Side-chain replacements in a nanobody against an Acidianus tRNA intron endonuclease protein

The target was the tRNA intron endonuclease catalytic domain-containing protein from Acidianus.

Target sequence: MTETKVEELLTKIMSSKISEKDLQELQAIYSNDKNFWNKISVVIDLRLRSKKAKISSKVDNLIYLYDSSGKVIGIVIIYNENEPLKINEIFKFIEIAKSSNVDAYLAIIDKYGDITYYNLSEVSLSKG

Starting nanobody, numbered sequentially: EVQLVESGGGLVQAGGSLRLSCVASGIGLHMIALAWYRQPPGNERDWVATIITKVPPTADSVKGRFTVSRDNAKNTLYLQMNSLEPEDTATYYCWDYVQWIWGQGTLVTVSS

Here is the predicted structure of the unmutated complex.
């Protein structure tokens, strides 16, 4: 499965045990998913912050956050710095997080791989 | 059109140090995933080190001696090479995993 392969490669990157063949496999995945390196960058950054994070196989540009028991405790949606924010999608994302009792985060990544996180769970629903 | 330009190569004595630079420029520039490769005389290109965001995996043959780093303000990837050995003699290339491009290379010669 692609999800299992990506997780194996991420583990090798983080432990400095990745080989040239592994890097070629990552590169091949990118040729079919132009958002792949952004997703990898966000997951790596979250893991460096001691978060249990995994790329969603079901929803594009989504990262799951887990607690020690394997329960999902948060979701992260990824946007590029130069990508227009789709406000209706963000509100739907916040509603899903609330109905699922998980935290919602927005990650904005630039061309250098630098990431800014916004905690959307504490965003006031000041539309009214 | 993205370009990668390596510099900093030259002749150095065994045991010495050298820092290579790879300057990225052009429209569509990304600095997310970059690598150093090297091509010893008469041989194929070998992977040396990669930086993916802030994680710098390094080939076993150069671990502890070579360090990759990045300066985003200068769009520059660095390779710090310490404790150089004659076996490190090669043309060193910068590679961009996002754009699938090579630089032109910079020659490093390590004399005994």
């Amino acid at each position: 499965m692609t999800e299992t392969k990506v997780e194996e490669l991420l583990t090798k990157i983080m432990s400095s045990k990745i080989s040239e063949k592994d890097l070629q496999e990552l590169q091949a995945i990118y040729s079919n998913d132009k958002n792949f390196w952004n997703k990898i960058s966000v997951v790596i950054d979250l893991r460096l912050r001691s978060k249990k994070a995994k790329i969603s196989s079901k929803v594009d540009n989504l990262i799951y956050l887990y607690d020690s028991s394997g329960k999902v405790i948060g979701i992260v949606i990824i946007y590029n710095e130069n990508e227009p924010l789709k406000i209706n999608e963000i509100f739907k994302f916040i509603e899903i997080a609330k109905s699922s009792n998980v935290d919602a985060y927005l990650a904005i990544i630039d061309k250098y791989g630098d990431i800014t996180y916004y905690n959307l769970s504490e965003v006031s629903l000041s539309k009214g | 059109e993205v370009q990668l330009v390596e510099s900093g190569g030259g002749l150095v004595q065994a045991g010495g140090s050298l820092r290579l630079s790879c300057v990225a420029s052009g429209i569509g520039l990304h600095m997310i995933a970059l690598a150093w490769y090297r091509q010893p005389p008469g041989n194929e290109r070998d992977w040396v080190a990669t930086i993916i965001t802030k994680v710098p995996p390094t080939a076993d043959s150069v671990k502890g001696r070579f360090t990759v780093s990045r300066d985003n303000a200068k769009n520059t990837l660095y390779l710090q090479m310490n404790s150089l050995e004659p076996e490190d003699t090669a043309t060193y290339y910068c590679w961009d995993y996002v754009q699938w491009i090579w630089g032109q290379g910079t020659l490093v010669t390590v004399s005994s």

All structures and effects on binding were predicted computationally rather than measured.

(1) Replacing the binder's Ile52 with Glu, in CDR2, gave far weaker computed binding than the starting design. Isoleucine had packed against target Ile13 and Trp37, whereas the variant could not be placed reliably. A charge was probably costly on this nonpolar patch.

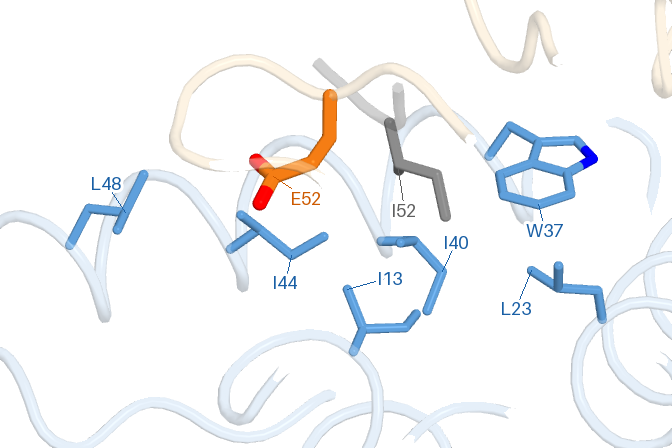
Ile52 to Glu, overlaid on the earlier pose, with the old side chain gray, the new orange, and target residues including Ile13 and Trp37 blue. Here and below, any dashes link polar atoms that lie close in one sampled model; the text goes by what most predictions agree on, which may be fewer bonds.

(2) When Ile32 in CDR1 was changed to Leu, predicted binding stayed about the same. Isoleucine had only grazed the target, while leucine rested against target Asn38, Ile109 and Lys111. The closer contact brought no evident benefit, and the replacement was not kept.

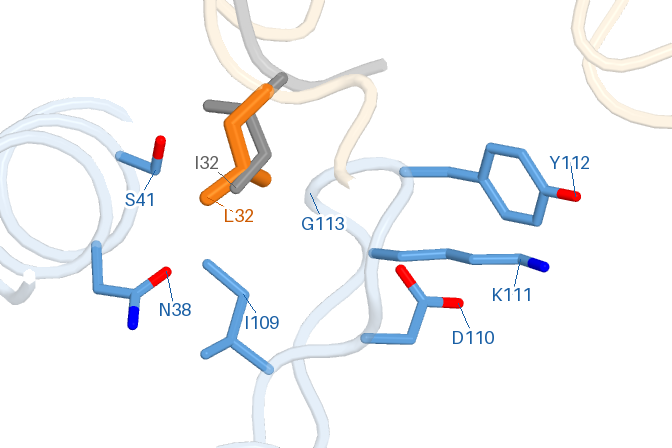
Ile32 to Leu beside target Asn38, Ile109 and Lys111.

(3) The Val98 to Pro variant, in CDR3, was expected to bind about as tightly as the starting design. Both residues packed against target Trp37, which may explain the tolerance. New backbone hydrogen bonds, from binder Ile32 and Tyr97 to target Lys111 and Gln27 respectively, gave no net advantage.

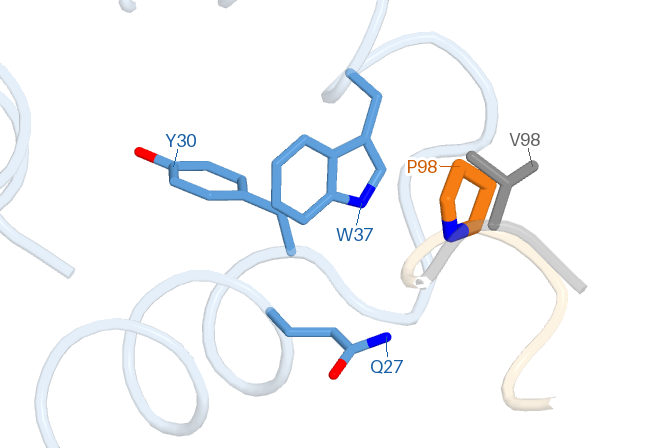
Val98 to Pro near target Gln27, Tyr30 and Trp37.

(4) For Tyr97 to Thr, in CDR3, weaker binding was computed. The aromatic ring had lain against target Gln27 and Trp37, which the shorter threonine scarcely reached. A new salt bridge between binder Lys54 and target Asp45 apparently could not compensate.

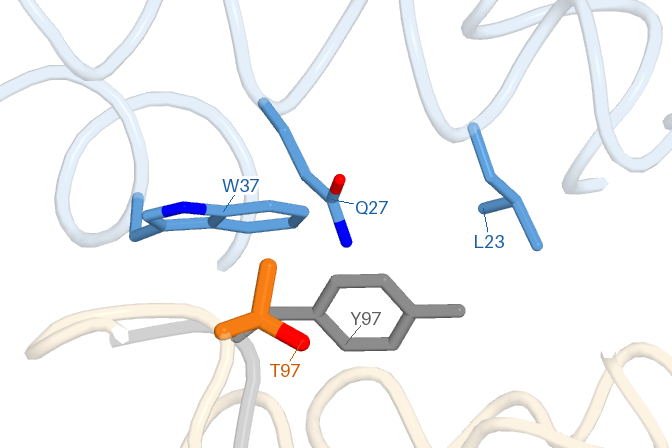
Tyr97 to Thr near target Leu23, Gln27 and Trp37.

(5) When Ile32 to Ser was combined with Val55 to Ala in CDR2, predicted binding fell. Valine had contacted target Ile13, and shortening it may have cost nonpolar packing. However, the variant had no reliable pose, and the two effects could not be separated.

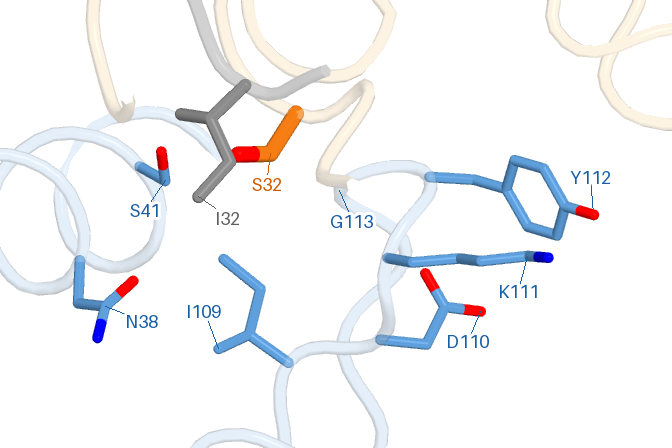
Ile32 to Ser beside target Asn38, Ser41 and Lys111.

(6) The Pro57 to Ser variant, in CDR2, was expected to bind far more tightly than the starting design, and became the best design so far. Proline had packed against target Ile18, whereas serine met target Ser16. Binder Pro56 gained a backbone hydrogen bond to that same Ser16, while binder Trp47 and Val55 reached target Ser19 and Met14, respectively. Removing the rigid proline ring plausibly let the loop settle against the target.

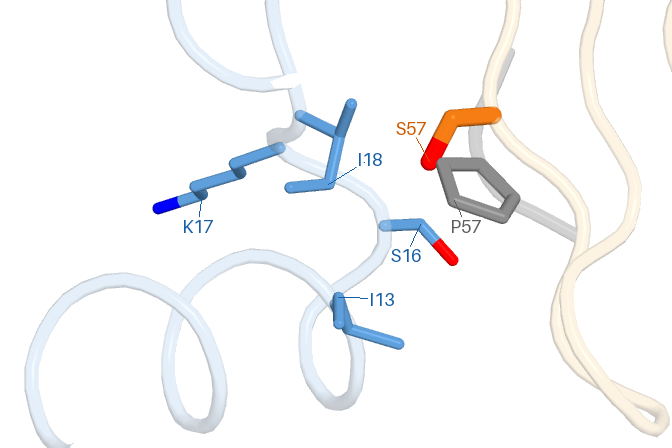
Pro57 to Ser near target Ser16, Lys17 and Ile18.

(7) For His30 to Gln with Ile32 to His, both in CDR1, computed binding was weaker than for the Ser57 design. Both positions had been marginal. Gln30 now contacted target Lys111, and His32 packed against target Trp37, Asn38 and Ile109 and hydrogen-bonded to Ser41. Losses elsewhere perhaps outweighed this: binder Lys54 gave up a salt bridge with target Asp114, and binder Val98 a backbone hydrogen bond to target Tyr30.

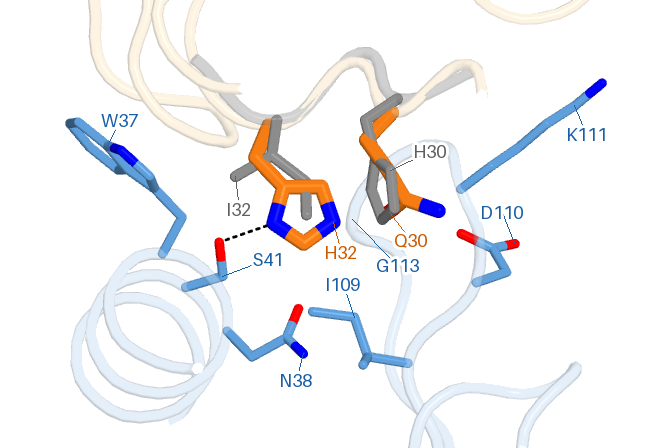
His30 to Gln and Ile32 to His near target Trp37, Ser41 and Lys111.

(8) When Ser57 to Thr and Tyr97 to Ile were made together, predicted binding declined. Threonine extended contact from target Ser16 to Lys17 and Ile18. Isoleucine retained target Trp37 but lacked tyrosine's contacts with Leu23 and Gln27, and binder Val98 and Trp100 lost interactions with target Tyr30. Removing the ring was a plausible cause, as in variant 4, though not isolated here.

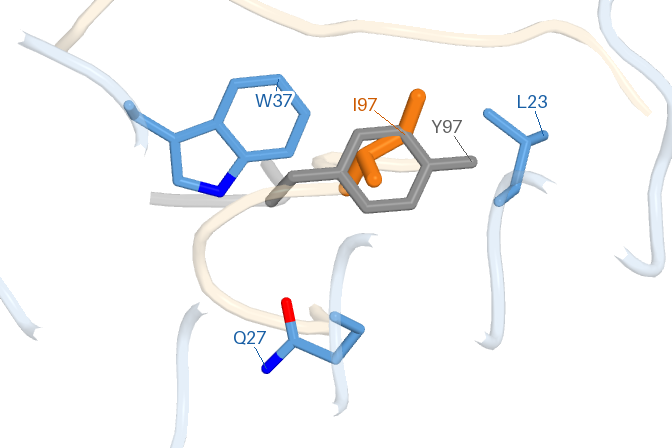
Tyr97 to Ile beside target Leu23, Gln27 and Trp37.

(9) The Ala33 to Lys variant, in CDR1, was expected to bind far more weakly than the best design so far. Both residues touched target Trp37. Target Tyr30 lost its contact with binder Trp100 and exchanged a hydrogen bond to binder Val98 for packing. A long, charged side chain may have disturbed the neighbouring CDR3.

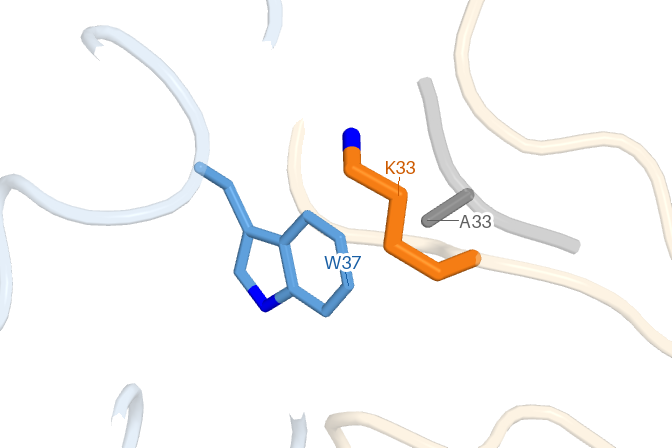
Ala33 to Lys beside target Trp37.

(10) Weaker binding was computed for Thr50 to Met, in CDR2. Threonine had hardly reached target Leu23, while methionine packed against both Leu23 and Ile18. Binder Tyr97, however, lost its packing against target Gln27, suggesting that the added bulk shifted an existing fit.

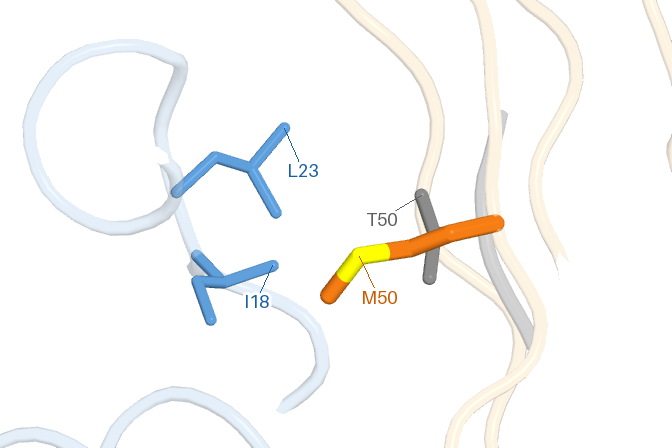
Thr50 to Met near target Ile18 and Leu23.

(11) When Trp100 in CDR3 was changed to Gln, predicted binding held roughly steady, and the Ser57 design was retained. Tryptophan had covered target Gln27, Tyr30 and Ser31, whereas glutamine only brushed Gln27. The salt bridge from binder Lys54 to target Asp114 also disappeared, so neither ring nor bridge seemed essential.

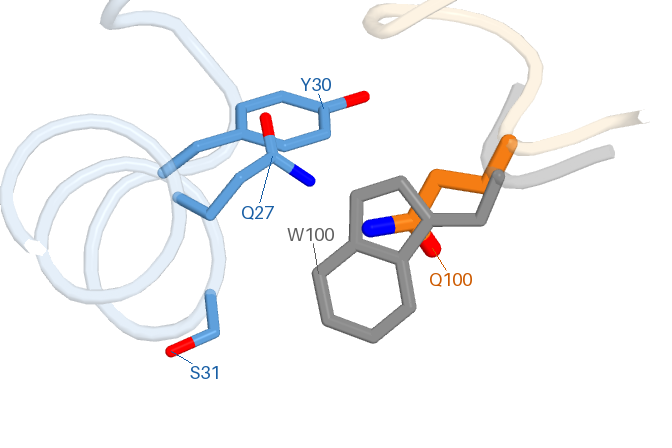
Trp100 to Gln near target Gln27, Tyr30 and Ser31.

(12) The Val98 to Tyr variant was expected to bind more tightly than the best design so far, and was carried forward. Both residues packed against target Trp37 and made a backbone hydrogen bond to target Tyr30. These unchanged contacts did not explain the gain, although an aromatic ring may cover tryptophan more fully.

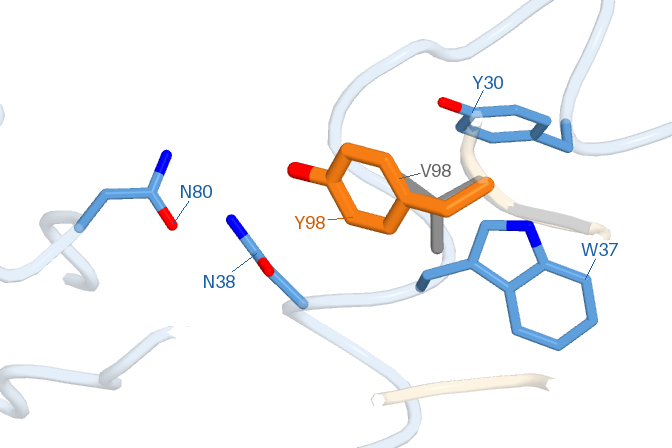
Val98 to Tyr near target Tyr30, Trp37 and Asn80.

(13) For Val55 to Phe with Trp100 to Glu, tighter binding was computed, and both replacements were kept. Phenylalanine preserved valine's contacts with target Ile13 and Met14 and added Ile44 and Leu48, while glutamate retained only target Tyr30. Among other shifts, binder Ser57 gained a hydrogen bond to the backbone of target Ile18, and binder Arg70 lost one to target Tyr112. Fuller coverage of the nonpolar patch was a likely benefit, but neither replacement was tested alone.

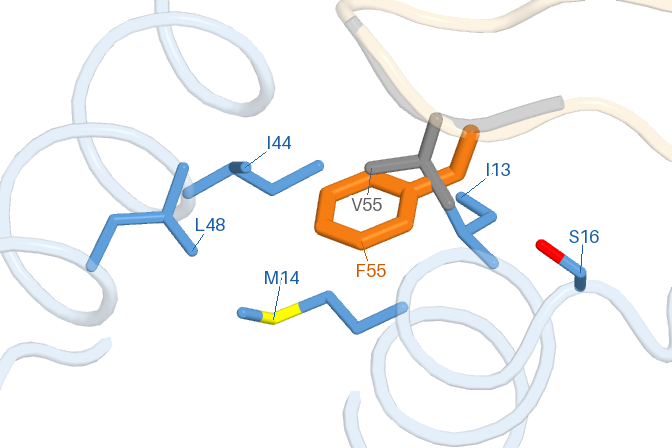
Val55 to Phe among target Ile13, Met14, Ile44 and Leu48.

(14) When Leu29 to Phe in CDR1 accompanied Ser57 to Pro, predicted binding dropped. Phenylalanine packed against target Lys111, which leucine had only grazed. Proline made no stable contact, forfeiting serine's hydrogen bonds to the backbone of target Lys17 and Ile18, and binder Pro56 lost its bond to target Ser16. Proline cannot donate hydrogen bonds and, given variant 6, was the likelier cause.

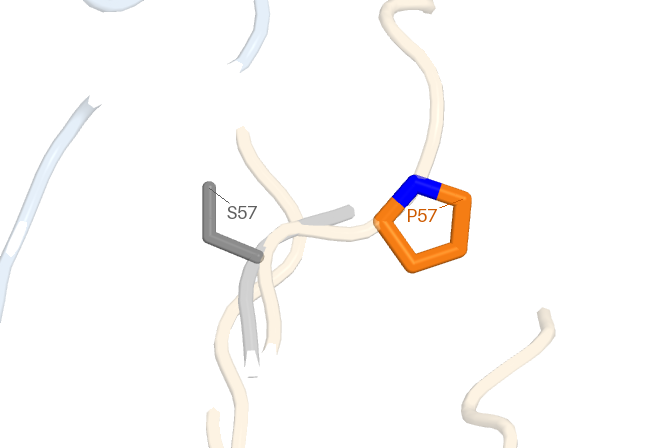
Ser57 to Pro, with the earlier binder overlaid on the new pose.

(15) The Ile32 to Lys variant was expected to bind about as tightly as the best design so far, and was not adopted. Isoleucine had rested against target Ser41. Lysine contacted target Trp37, Asn38 and Ile109 and hydrogen-bonded to Asn38 and Asn80, perhaps only repaying the cost of removing water from its charge.

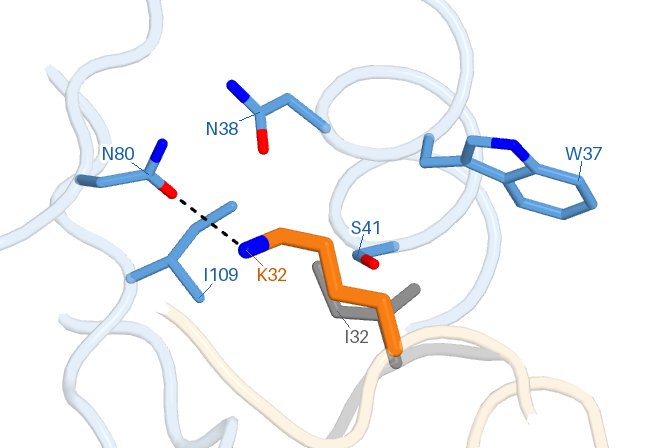
Ile32 to Lys near target Trp37, Asn38, Asn80 and Ile109.

(16) Essentially unaltered binding was computed for Leu29 to Trp with Thr53 to Tyr in CDR2. Tryptophan packed against target Lys111 and Tyr112, where leucine had made little contact. Tyrosine extended from target Ser41 to Ile44, Asp45 and Leu48, hydrogen-bonding to Asp45. The added contacts did not explain the neutral result, and neither replacement was kept.

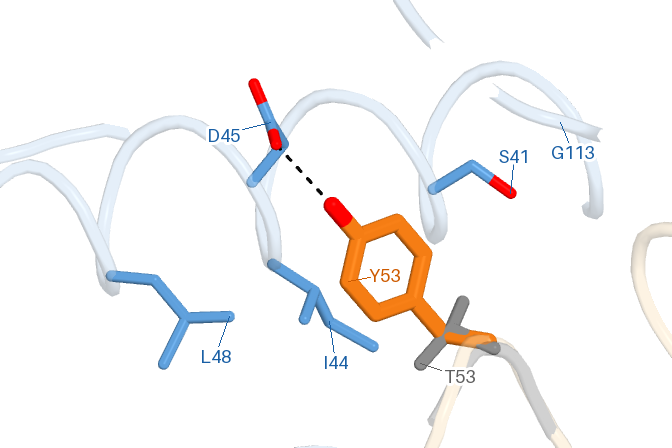
Thr53 to Tyr near target Ser41, Ile44, Asp45 and Leu48.

(17) When Leu29 was changed to Ala, predicted binding stayed about level, and leucine was retained. Both side chains merely skimmed target Lys111, consistent with a peripheral position.

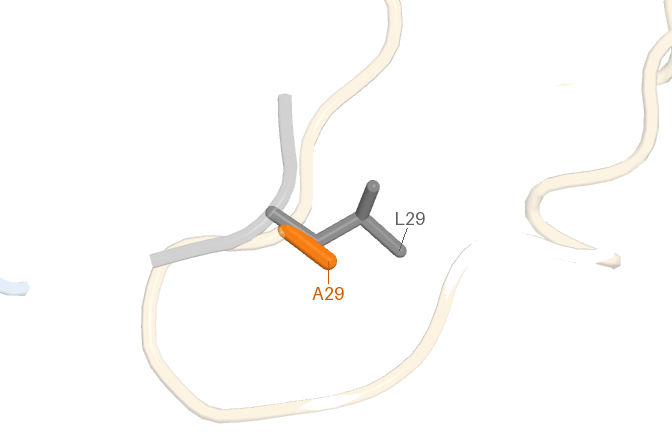
Leu29 to Ala, with no target residue close enough to be drawn.

(18) The Phe55 to Gly variant was expected to bind more weakly than the best design so far. Packing against target Ile13, Met14, Ile44 and Leu48 gave way to a faint contact with Ser16. This supported a role for the ring, which a new hydrogen bond from binder Glu100 to target Ser31 apparently could not replace.

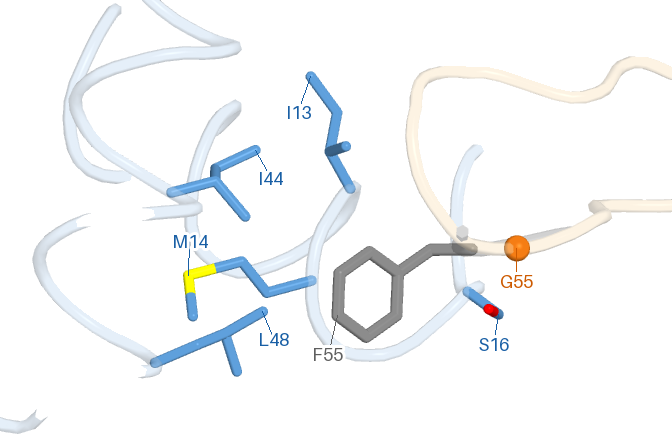
Phe55 to Gly near target Ile13, Met14, Ile44 and Leu48.

The best design overall was variant 13, carrying Val55 to Phe, Pro57 to Ser, Val98 to Tyr and Trp100 to Glu. It was predicted to bind far more tightly than the start, with a confidently modelled interface.

Final sequence: EVQLVESGGGLVQAGGSLRLSCVASGIGLHMIALAWYRQPPGNERDWVATIITKFPSTADSVKGRFTVSRDNAKNTLYLQMNSLEPEDTATYYCWDYYQEIWGQGTLVTVSS

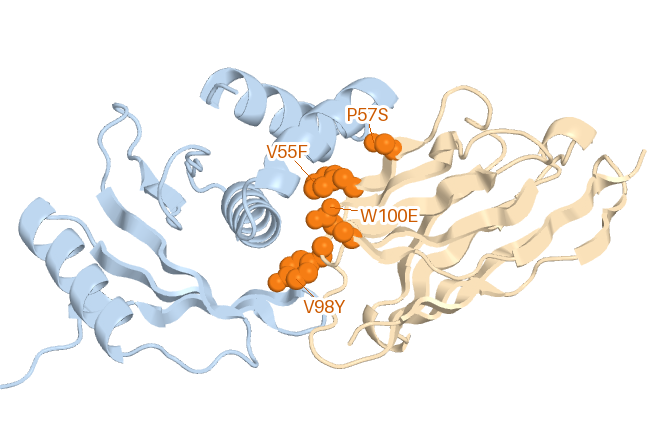
The final complex, with the target pale blue, the binder pale orange and the replaced side chains as orange spheres.

Against this target, the predictions favored nonpolar CDR2 side chains: Ile52 against target Ile13 and Trp37, and a large Phe55 spanning target Ile13, Met14, Ile44 and Leu48. Binder position 57 suited serine, a small hydrogen-bond donor to the target backbone. Around target Trp37, they favored a small Ala33 and aromatic Tyr97 and Tyr98 in the binder, the last also hydrogen-bonding to target Asn80 in the final model. Framework Trp47 and Asn72 made contacts but were never varied, while binder positions 29, 32 and 100 tolerated several side chains. The predictions disfavored glutamate at 52, lysine at 33, methionine at 50, proline at 57, and loss of the rings at 55 or 97. Additional contacts alone did not reliably improve predicted binding.